Student: What surface does the binder cover on this target, a DUF4402 domain-containing protein from Sphingomicrobium?

The target sequence is: MNRLFTLLTALLGAALLAGAPTSAHAQQVTKNAKVKVNIKKPLVITLVQDLEMGNIVLPTGPGSHTVTLAQDGTLTCPAALTCSGVVQPAAYNLTGSHKQSATIQAPDFDLVNAATGDAIRFYPDAPATVQLPNSGNRGVDFNVGGSITIPSTAEGAYEGTITIIADYE

The starting design, a 72-residue minibinder, is: FREIMEELARFAEALKKVKSMKELERFAKALFKFAQEALKSLNGEERKVFYAGYQRILKEMREAQKKLEAQQ

Tutor: It covers several strands and their adjoining loops. The target's Val48 and Gln49 lie on a strand, with Gly85 and Val86 toward one end of the site and Arg138 and Asp141 toward the other. The binder lays its second and third helices across them. All structures and outcomes here are computed rather than measured, with each effect judged by comparing how well predicted interfaces score. Each mutation is made on the best design so far, the incumbent.

Student: What does p.Arg62Glu do in the binder's third helix?

Tutor: The design ranks worse. Binder Arg62 only grazes the target's Asp50 and Glu52, and with glutamate the complex cannot be modelled reliably. Placing a negative charge near those acidic residues may cause repulsion. Arginine stays.

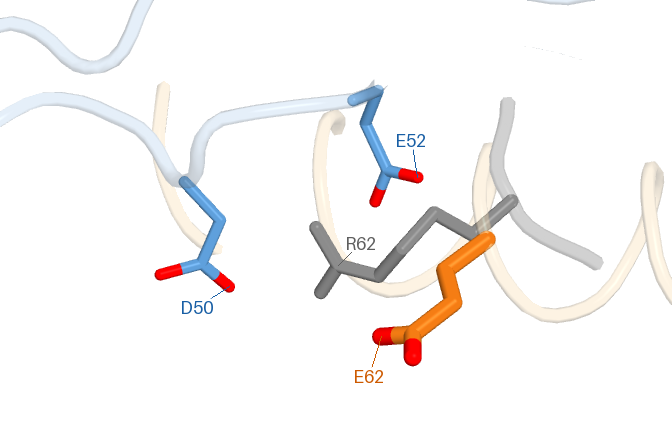
The site of p.Arg62Glu with target Asp50 and Glu52, showing the old side chain in gray, the new one in orange and target residues in blue. The close-ups each come from a single predicted structure, whose polar contacts are dashed; a bond that most other predictions lack is treated as absent in the text.

Student: And p.Tyr54Asn, in the same helix?

Tutor: Predicted affinity is far lower, so tyrosine is kept. Binder Tyr54 rests against the target's Val48 and Gln49 and hydrogen-bonds to the latter. The asparagine design has no dependable placement on the target. Its short side chain probably cannot replace either the ring's packing surface or the hydroxyl's reach.

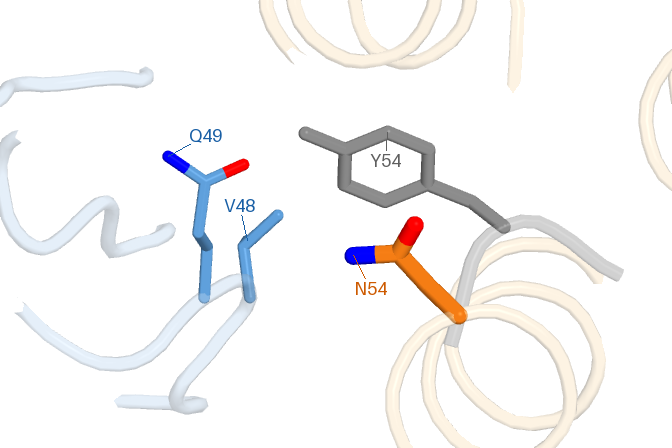
Binder mutation p.Tyr54Asn beside target Val48 and Gln49.

Student: How does p.Gly44Asp fare, near the start of that helix?

Tutor: It is inferior by the score, and the starting design remains the incumbent. Binder Gly44 makes only glancing contact with the target's Asn137 and Arg138. With aspartate the binding arrangement is uncertain, so the contacts offer no explanation.

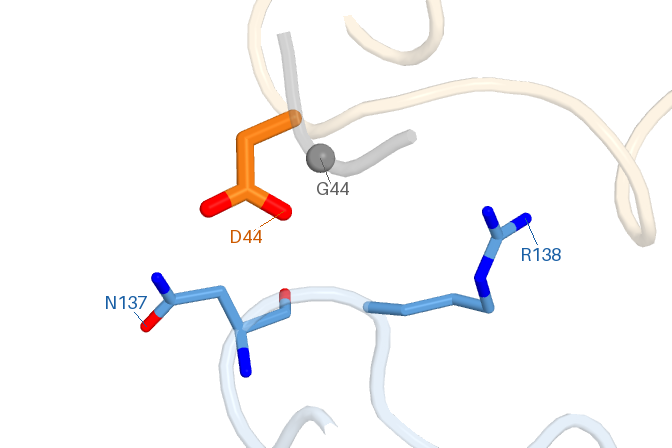
Binder mutation p.Gly44Asp with target Asn137 and Arg138.

Student: What about p.Leu58Gln, midway along the third helix?

Tutor: It brings a large predicted gain and becomes the incumbent. Binder Leu58 lies against the target's Gln49. Glutamine keeps that contact and adds a hydrogen bond to target Gln88, which suggests that an amide suits this polar patch better than a hydrocarbon does. Elsewhere, binder Tyr51 gains contact with target Thr46, while binder Gln55 loses its hydrogen bond to the backbone of target Val48.

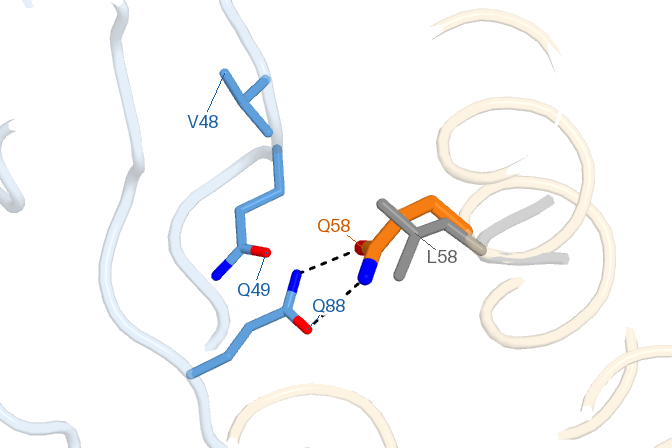
Binder mutation p.Leu58Gln among target Val48, Gln49 and Gln88.

Student: With Gln58 in the binder, what comes of p.Leu42His, in the loop between the second and third helices?

Tutor: That design ranks worse and is set aside. Both side chains merely brush the target's Arg138. Binder Arg47 trades a close approach to that residue's positive charge for a hydrogen bond to its backbone, while binder Tyr51 loses contact with target Thr46. These mixed changes give no clear cause.

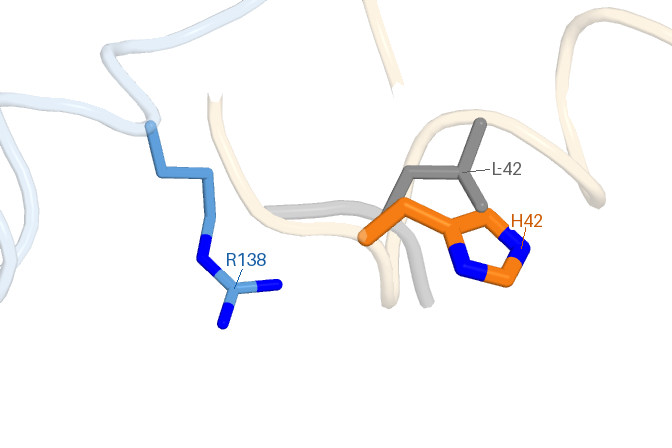
Binder mutation p.Leu42His next to target Arg138.

Student: What happens with p.Ala35Leu, in the second helix?

Tutor: Predicted affinity is higher. Binder Ala35 has no consistent contact with the target, whereas leucine reaches target Val48. Covering that hydrophobic side chain plausibly outweighs what is lost: binder Phe32's contact with target Gln49, and binder Gln36's hydrogen bond to target Asn143. The incumbent now carries Leu35 and Gln58.

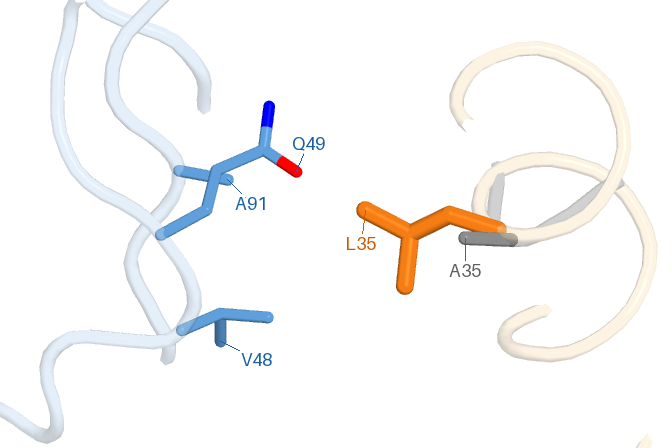
Binder mutation p.Ala35Leu with target Val48, Gln49 and Ala91.

Student: And p.Ala28Ser, earlier in that helix?

Tutor: The ranking is essentially unchanged, so alanine stays. Either residue sits against the target's Val86. Serine is only a little larger, and its hydroxyl appears to be tolerated without adding a bond to the target.

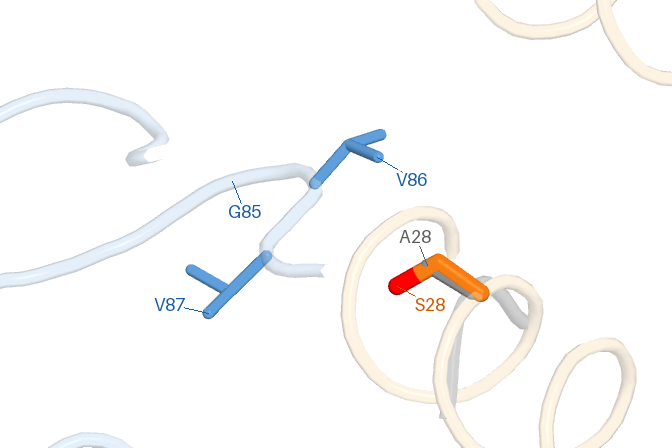
Binder mutation p.Ala28Ser beside target Gly85, Val86 and Val87.

Student: What does p.Ser41Asp do at the end of the second helix?

Tutor: It comes out about level with the incumbent and is not adopted. Binder Ser41 skims the target's Arg138, and aspartate does no more. Opposite charges could attract, but no salt bridge appears in the model.

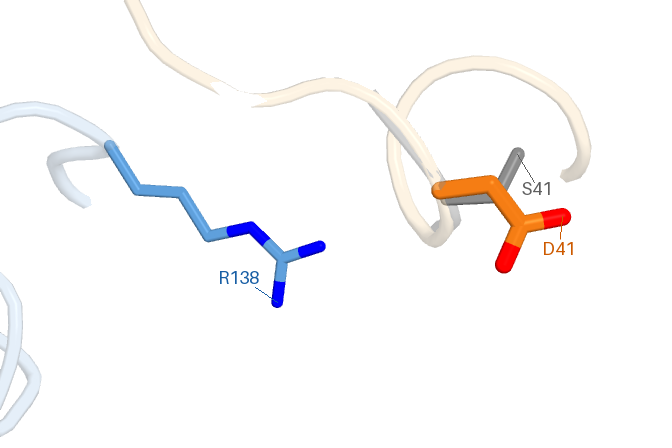
Binder mutation p.Ser41Asp near target Arg138.

Student: How about p.Ser41Asn at the same position?

Tutor: Predicted affinity is again about the same, and serine is retained. Its faint contact with target Arg138 gives way to no lasting contact with asparagine. Taken together, these designs suggest that this side chain contributes little to the interface.

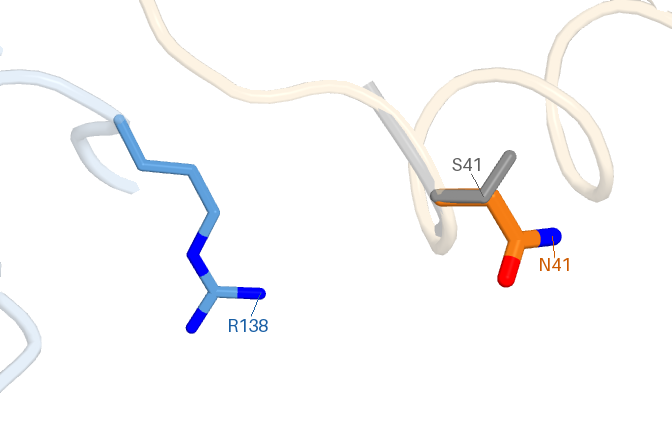
Binder mutation p.Ser41Asn near target Arg138.

Student: What follows from p.Met21Thr, at the other end of that helix?

Tutor: A predicted loss, so the incumbent stands. Binder Met21 leans on the target's Gly85, while threonine makes no consistent contact. Glycine leaves its backbone exposed, and methionine's length may be needed to reach it. Binder Gln65 also loses its hydrogen bond to the backbone of target Val86, although binder Arg47 gains contact with target Arg138.

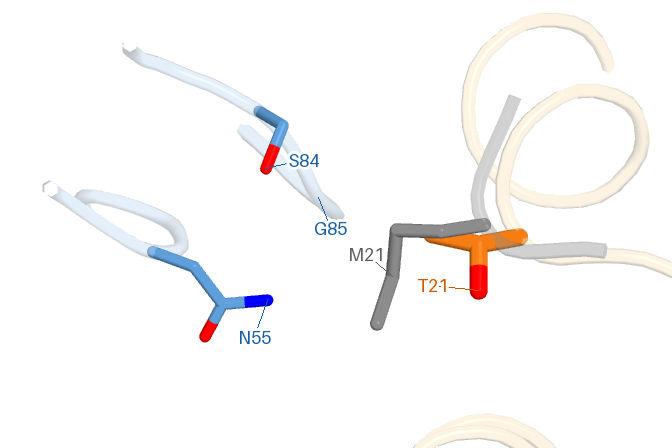
Binder mutation p.Met21Thr with target Asn55, Ser84 and Gly85.

Student: How does p.Gly44Asp behave on the present incumbent?

Tutor: It ranks worse here too, and glycine stays. This time the contacts can be read: aspartate presses against the target's Asn137 and Arg138, which glycine hardly meets, and hydrogen-bonds to target Ser135 and the Arg138 backbone. Binder Arg47 also settles against target Arg138. Binder Tyr51 leaves target Thr46, gaining contact with target Asn93 and a hydrogen bond to target Asp141.

These additions do not explain the result. Stripping water from the new charge might cost more than the bonds repay, so a longer list of contacts need not mean higher predicted affinity.

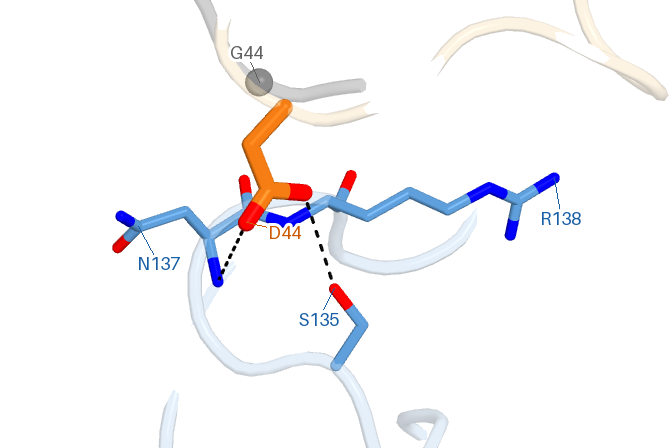
Binder mutation p.Gly44Asp with target Ser135, Asn137 and Arg138.

Student: What about p.Met21Asn, back in the second helix?

Tutor: By the score it is inferior, so methionine is kept. Asparagine gives up the contact with target Gly85. Hydrogen bonds are lost from binder Gln65 to the target's Val86 backbone and from binder Glu69 to target Asn55. New contacts from binder Glu25, Arg47 and Tyr51 to target Ser84, Arg138 and Asn93, respectively, apparently do not compensate. Both short polar replacements point to a preference for a long nonpolar side chain.

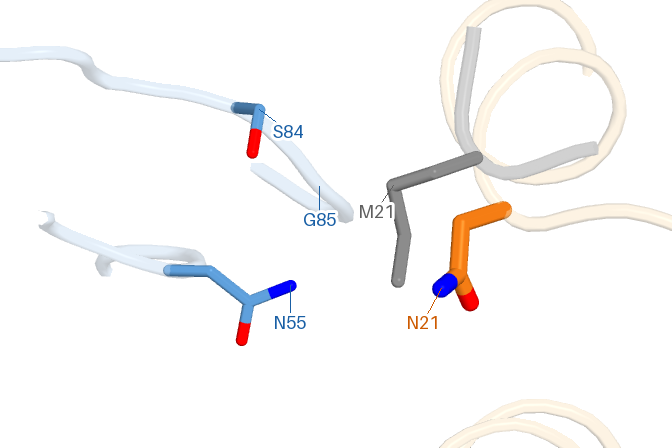
Binder mutation p.Met21Asn with target Asn55, Ser84 and Gly85.

Student: Where does p.Ala28Trp place the design?

Tutor: It ranks far worse and is dropped. Tryptophan keeps alanine's contact with target Val86, extends to target Val87 and hydrogen-bonds to the backbone of target Gly85. Binder Glu25 bonds to that backbone too, and binder Phe32 regains target Gln49. The contacts alone do not account for the loss. Since alanine and serine fare alike, a reasonable inference is that the bulky ring strains the fit against this loop.

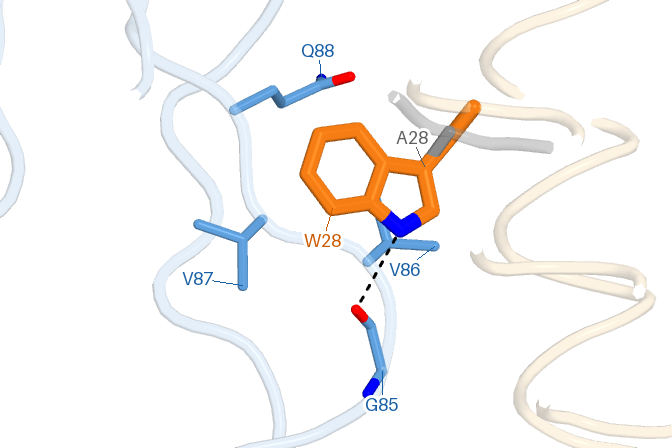
Binder mutation p.Ala28Trp beside target Gly85, Val86, Val87 and Gln88.

Student: And p.Phe32Tyr, a turn further along the helix?

Tutor: Predicted affinity is lower, so phenylalanine remains. Binder Phe32 nestles against the target's Asp72, Pro89 and Asn143. Tyrosine keeps the packing with Asp72 and Pro89 but meets Asn143 through a hydrogen bond instead. Binder Glu25 gains contact with target Ser84 and a bond to the target's Gly85 backbone, and binder Arg47 meets target Arg138. The cause is not evident from these contacts, though partly burying a hydroxyl may be costly.

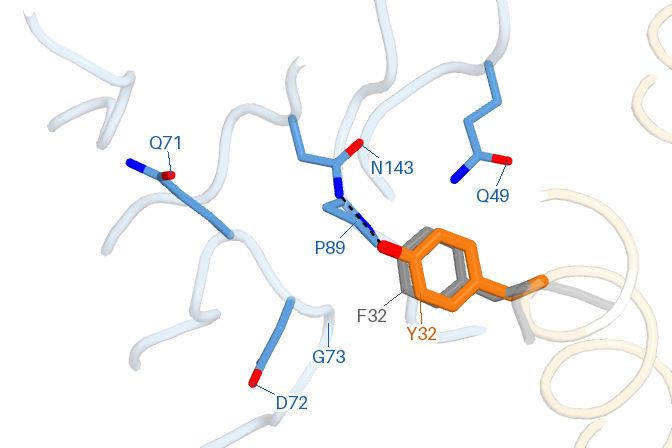
Binder mutation p.Phe32Tyr among target residues including Asp72, Pro89 and Asn143.

Student: What is the effect of p.Leu39Thr, also in the second helix?

Tutor: It roughly ties with the incumbent, which keeps its leucine. Binder Leu39 rests on the target's Asp141, whereas threonine hydrogen-bonds to it. Binder Glu25 and Arg47 gain the same contacts as with p.Phe32Tyr. Exchanging packing for a polar bond seems to be an even trade here.

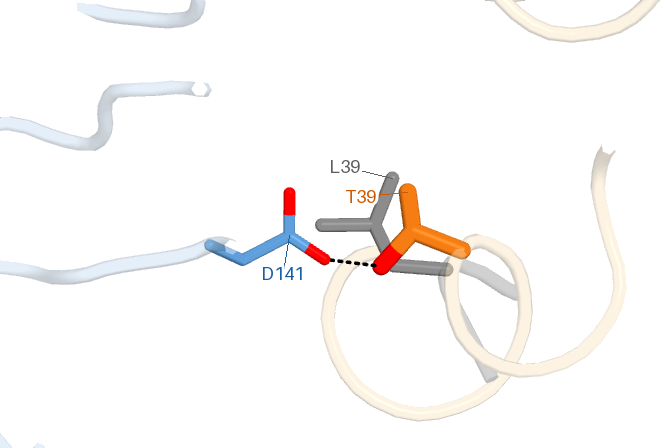
Binder mutation p.Leu39Thr next to target Asp141.

Student: Which design is best overall?

Tutor: The one carrying p.Leu58Gln and p.Ala35Leu. It ranks far better than the start, and its interface is predicted with confidence.

Its sequence is: FREIMEELARFAEALKKVKSMKELERFAKALFKFLQEALKSLNGEERKVFYAGYQRIQKEMREAQKKLEAQQ

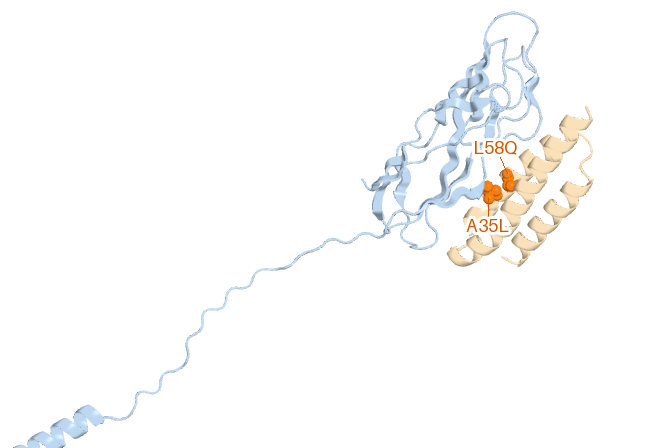
The whole final complex, with the target in pale blue, the binder in pale orange and the side chains from p.Ala35Leu and p.Leu58Gln as orange spheres.

Student: So what does this target want from a binder?

Tutor: The predictions favor chemistry matched to each patch. Around the target's Val48, Gln49 and Gln88, that means hydrophobic Leu35, aromatic Tyr54 and the hydrogen-bonding amide of Gln58 on the binder. Against the target's Gly85 and Val86, they favor a long nonpolar side chain at binder position 21 and a small one at 28. Beside target Pro89, they prefer phenylalanine to tyrosine at binder position 32.

The modelled interface also includes binder Arg47's salt bridge to target Asp141, binder Tyr51 against target Thr46 and Val48, and binder Leu24, Met61 and Gln65 around target Val86, though no mutation tests these directly. Binder positions 39 and 41 tolerate the substitutions tried.

On the binder, the predictions argue against short polar residues at 21 or 54, great bulk at 28, histidine at 42, aspartate at 44 and glutamate at 62. They reward the added hydrogen bond at position 58, where existing packing is kept, but an extra bond alone is no promise of higher predicted affinity.